The starting design is a 65-residue minibinder with three helices, set against a MazF-family toxin from a Bacillota toxin-antitoxin system.

Target sequence: MSRKDIRRFEIWLARDCFGKDGYRPVIVLSDDAESRTVTVIPLTSDRESTQLATHIILSGHGLAVPSRALCEQLRTVRRNTLIRCMGYVHEPFERLALAHATAAHLGLLNLPV

Starting binder sequence: MNKDEFERKLVEYLKEKSGDISEEEAKRLAKHISDGTMAKFKNNPTEKDVEKVFKFLDELLKKLA

Binding has not been measured, and every structure and outcome here comes from a computer prediction.

Much of the binder lies along the target helix that carries F93, L96, A99, H100 and A103. Binder residues L14, K17, S18, L29 and L61 gather around the target's F93, while F56, L57, L60 and L64 of the binder's third helix form a nonpolar strip facing the target. The binder's second helix meets target H100 through I33 and T37, and hydrogen bonds to a target strand through R28 and H32. Each new design is compared with the parent, meaning the best design so far.

What happens with V53Q, which replaces a third-helix valine resting against L111 in a target loop?

Result: Computed binding goes up, and V53Q is carried forward. The glutamine trades the L111 contact for a hydrogen bond to the backbone of target L109. A longer side chain ending in an amide probably suits this loop because it can reach an available backbone group.

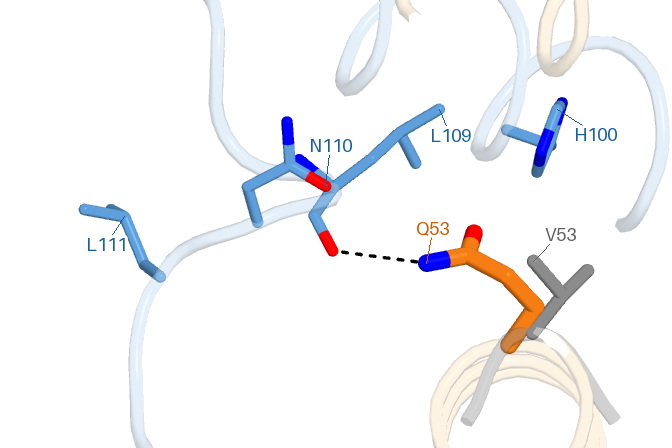
V53Q near target H100, L109, N110 and L111, with the old side chain gray, the new one orange and target residues blue. Only one of the repeated predictions is pictured each time, with dashes for its possible hydrogen bonds; the text goes by what most predictions agree on, which may be fewer bonds.

Binder F56, a turn further along, touches target A103 and L109. How does F56L fare?

Result: The mutation is expected to reduce affinity. Leucine still reaches L109 but loses A103, which suggests that the larger ring is needed to span the target's helix and loop.

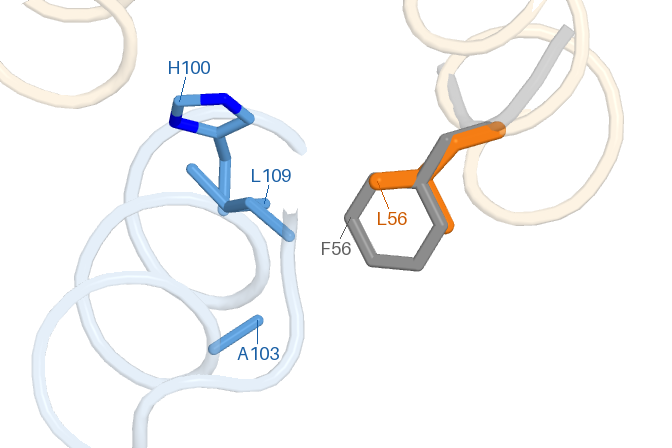
F56L beside target H100, A103 and L109.

What does K52N do to a third-helix lysine that has no lasting contact with the target?

Result: Predicted binding is essentially unchanged, and the parent is kept. Asparagine finds no steady partner either. Elsewhere, binder K40 meets target L109 and binder F41 meets target N110, with no evident benefit.

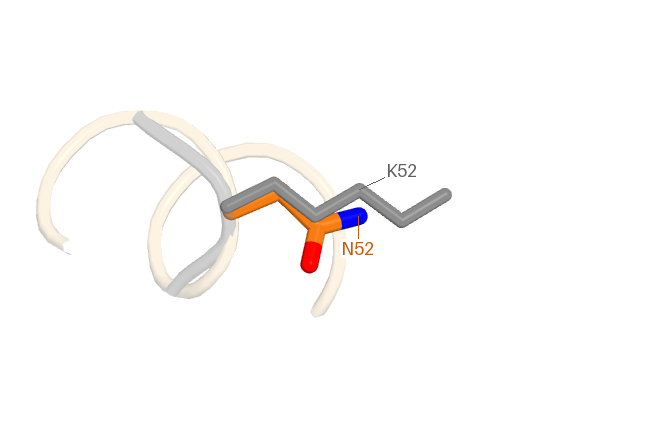
K52N, with no target residue near enough to be drawn.

F56Y adds a hydroxyl to the binder ring that lies against target A103 and L109. What follows?

Result: This design comes out behind in the prediction. Tyrosine keeps L109 and loses A103, as leucine does, although binder K40 and F41 pick up target L111 and P112, respectively. The hydroxyl may shift the ring, so the site appears to select for phenylalanine's particular shape.

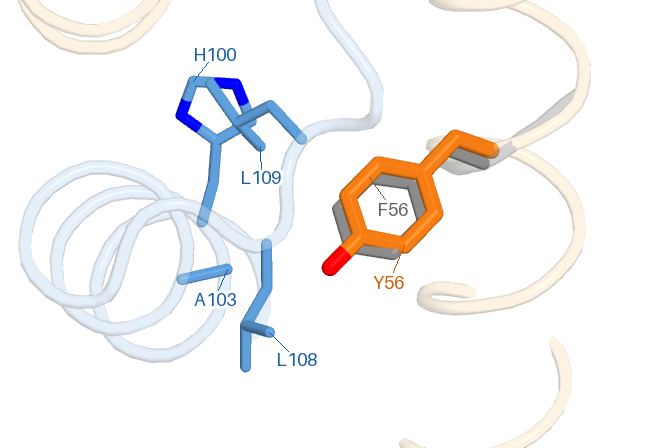
F56Y with target H100, A103, L108 and L109.

Binder L57, in the third helix, contacts target L96 and H100. What is the effect of L57I?

Result: Computed binding goes down. Isoleucine holds on to L96 but not H100, and a new contact between binder I33 and target L96 does not compensate. The two side chains are isomers, so the likely cause is shape: isoleucine branches closer to the backbone.

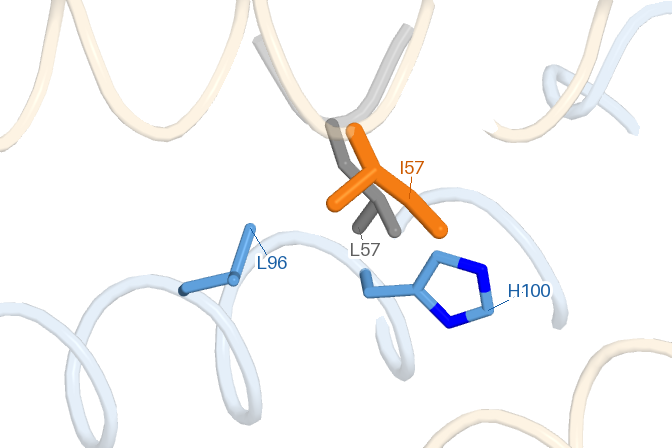
L57I next to target L96 and H100.

How does the design respond to L60Q, at a third-helix leucine nestled among target L96, A99 and H100?

Result: Affinity is predicted to fall. Glutamine retains only L96, while binder F56 gains contact with H100. A polar amide is probably a poor match for this largely nonpolar patch, where it would shed water without gaining a hydrogen bond to the target.

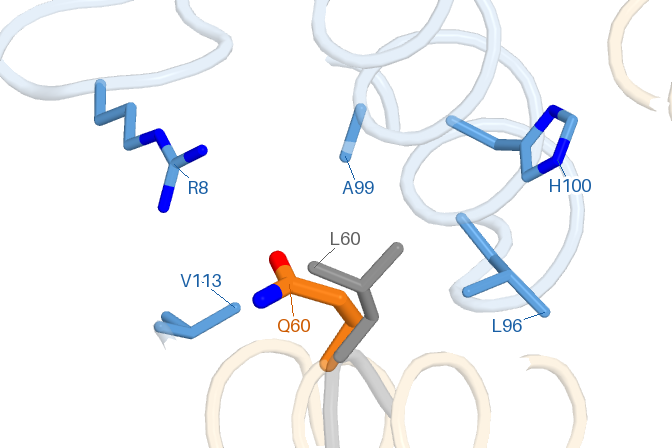
L60Q among target R8, L96, A99, H100 and V113.

Binder I33 leans on target H100 from the second helix. What comes of I33A?

Result: The design comes out far behind in the prediction. The binder can no longer be placed reliably on the target, so its contacts cannot be interpreted. Cutting isoleucine back to a methyl group may remove support for both the interface and the binder's own fold.

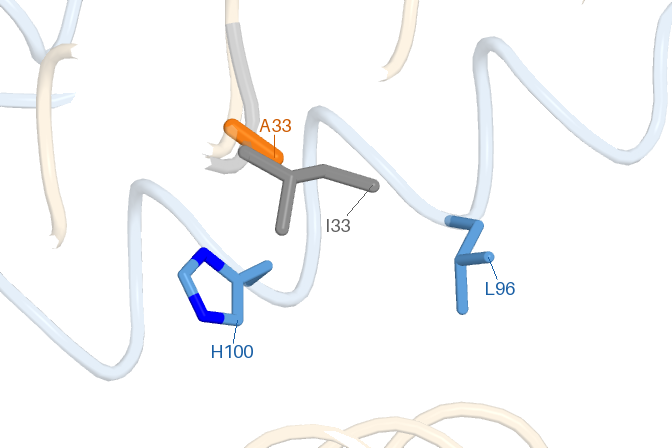
I33A with target L96 and H100.

What about L60V, which puts a smaller nonpolar residue where the binder's leucine meets target L96, A99 and H100?

Result: Valine is expected to reduce affinity. Like glutamine, it keeps only L96, with binder F56 again meeting H100. Taken together, the two mutations suggest that this position needs leucine's reach and shape as well as its nonpolar character.

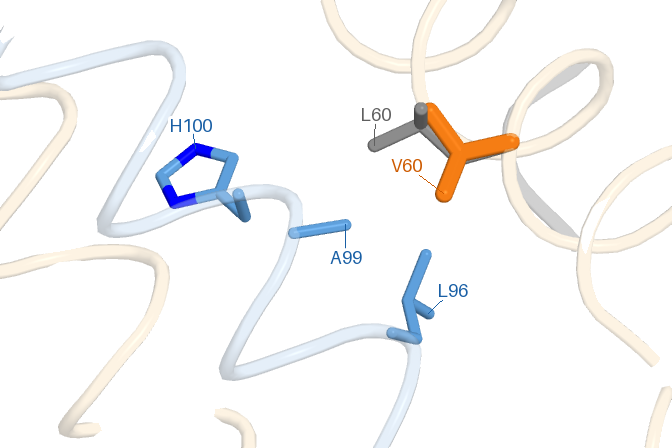
L60V facing target L96, A99 and H100.

In the second helix, binder H32 touches target I56 and hydrogen bonds to the backbone of target H55 and I57. How does H32Y compare?

Result: The mutation is expected to enhance affinity, and it joins V53Q in the parent. Tyrosine keeps the I56 contact and the bond to I57 but gives up the bond to H55, while binder K52 now reaches target V113. The larger ring may cover I56 better, though the contacts alone do not establish this.

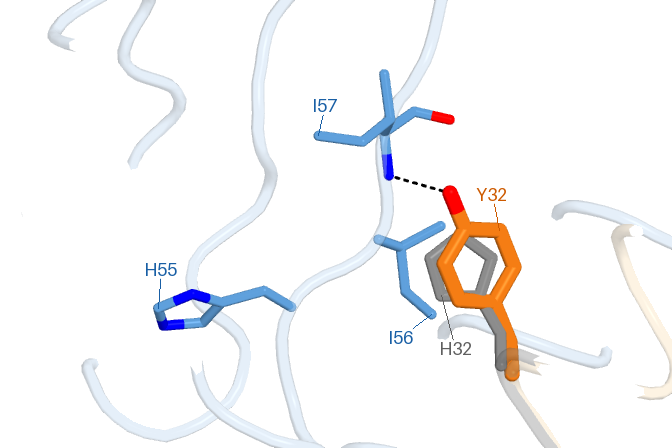
H32Y alongside target H55, I56 and I57.

Binder L61, in the third helix, belongs to the cluster around target F93. What does L61V change?

Result: Computed binding drops sharply. Valine touches target L96 instead of F93. Further away, binder L57 loses target H100 and binder K52 loses target V113, suggesting that the shorter side chain alters how the whole helix sits.

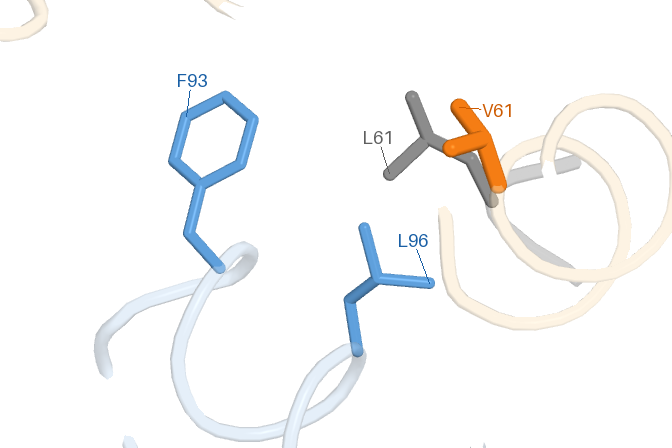
L61V near target F93 and L96.

Near the binder's end, L64 contacts target F9, R95 and L96, and its backbone hydrogen bonds to R95. Where does L64V leave the design?

Result: It comes out ahead in the prediction, so the parent now also carries L64V. Valine preserves all those interactions, and the backbone of binder K63 gains a hydrogen bond to target R8. The more compact side chain may let the end of the helix settle closer.

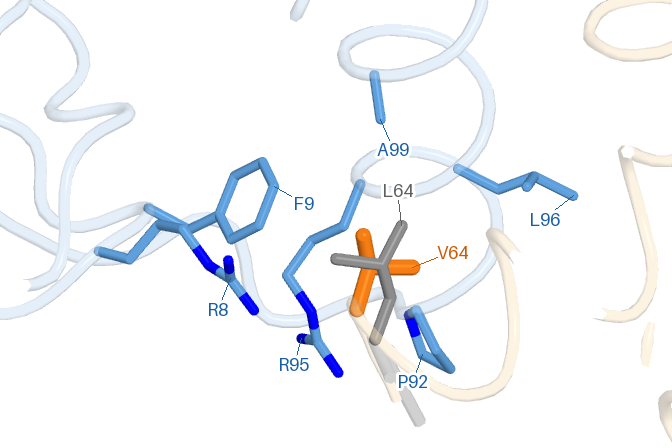
L64V with target R8, F9, P92, R95, L96 and A99.

Binder G36, in the second helix, only grazes target A53, H100, A104 and L109. What happens with G36R?

Result: A large loss of affinity is predicted. Arginine lies against target A53, T54, I56, H100, A101 and A104, and hydrogen bonds to H100 and the backbone of A53 and A97. The cost of fitting a bulky, charged group into this narrow space probably outweighs those interactions.

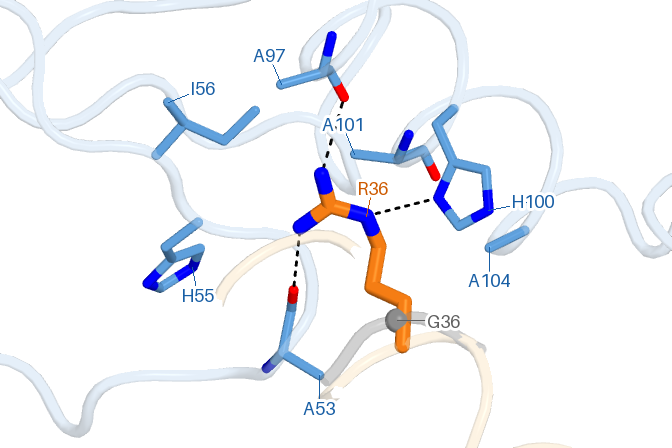
G36R amid target A53, H55, I56, A97, H100, A101 and A104.

What is the effect of S18F, at a serine in the binder's first loop that touches target F93?

Result: Computed binding declines. The new ring contacts target P92, F93 and L96, and binder I21 also reaches F93. However, binder L14 and K17 lose F93, and binder L29 loses target E94. The phenylalanine seems to make its contacts by displacing neighbours that already fit.

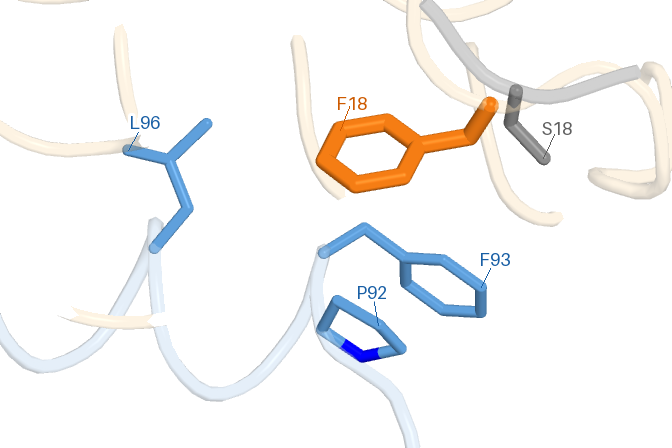
S18F beside target P92, F93 and L96.

How does K52N fare in the present parent, where the binder's lysine lies against target V113?

Result: The design comes out about level in the prediction, and lysine stays. Asparagine only brushes V113, which suggests that this peripheral contact contributes little.

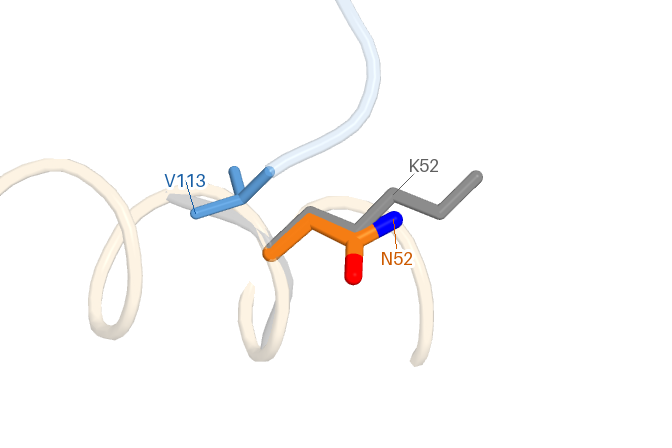
K52N next to target V113.

Binder Y32 rests on target I56 and hydrogen bonds to the backbone of target I57. What does Y32Q do?

Result: This mutation is expected to reduce affinity. Glutamine makes the same contacts, so they do not explain the difference. One possibility is that a rigid ring offers more packing surface and gives up less freedom on binding than a flexible chain.

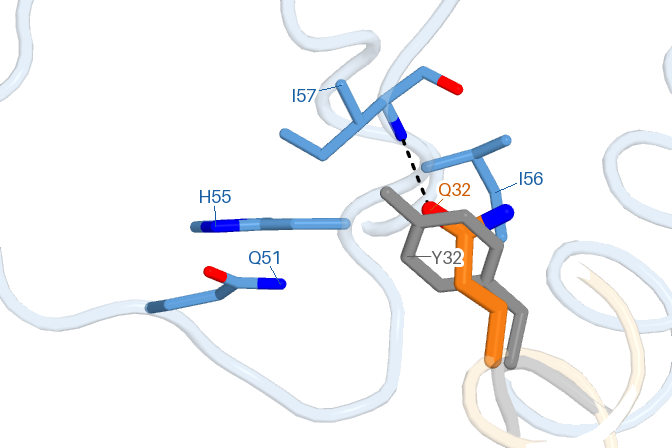
Y32Q with target Q51, H55, I56 and I57.

G36F places an aromatic ring where the binder's glycine lightly touches target A53, H100, A104 and L109. How does it compare?

Result: The design falls behind its parent in the prediction, despite contacts with target T54, I56, A101 and A104. The loss is smaller than with arginine, consistent with both residues crowding the site and arginine paying an extra price for burying its charge.

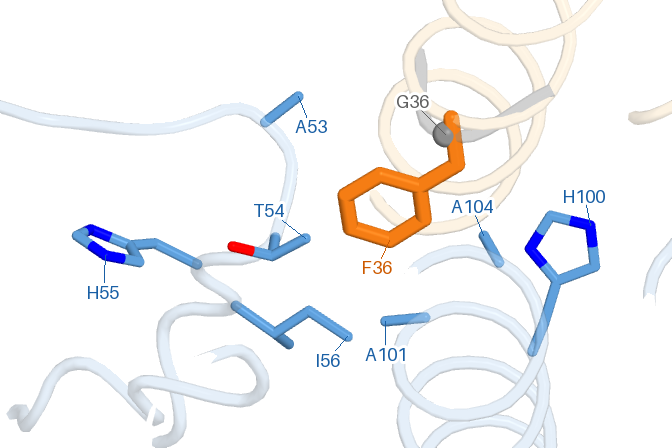
G36F among target A53, T54, H55, I56, H100, A101 and A104.

What follows from I33T, at the binder isoleucine that sits against target H100?

Result: Computed binding goes down. Threonine still touches H100, and binder K40 gains target L109. Threonine keeps isoleucine's branching but has less nonpolar bulk, and alanine has less still, which may explain why I33A shows the larger drop.

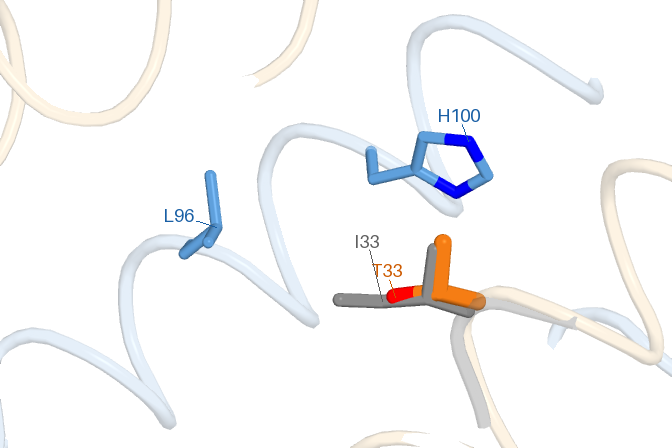
I33T close to target L96 and H100.

The best design overall carries V53Q, H32Y and L64V. It comes out far ahead of the starting design in the prediction, and its interface is modelled with confidence.

Final binder sequence: MNKDEFERKLVEYLKEKSGDISEEEAKRLAKYISDGTMAKFKNNPTEKDVEKQFKFLDELLKKVA

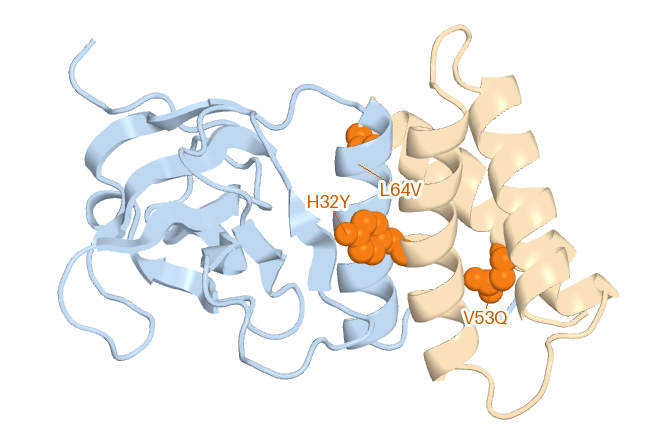
The final complex, with the target pale blue, the binder pale orange and the side chains that differ from the start as orange spheres.

What does this target want from a binder? The predictions favor a closely fitted nonpolar surface along the target helix from F93 to A103. On the binder, that means isoleucine at 33 against target H100, phenylalanine at 56 spanning target A103 and L109, leucines at 57 and 60 reaching target L96 and H100, and leucine at 61 against target F93. Around this core, they favor tyrosine at binder position 32 for the target strand, glutamine at 53 for the backbone of target L109, and a compact valine at 64 beside target F9, R95 and L96.

Binder position 52 accepts lysine or asparagine about equally. Positions 18 and 36 do best in the predictions as small residues, serine and glycine, even though larger ones touch more of the target. The changes to avoid are added bulk at those sites, glutamine in place of the ring at 32, and shorter, differently branched or more polar side chains in the core, especially alanine at 33 and valine at 61.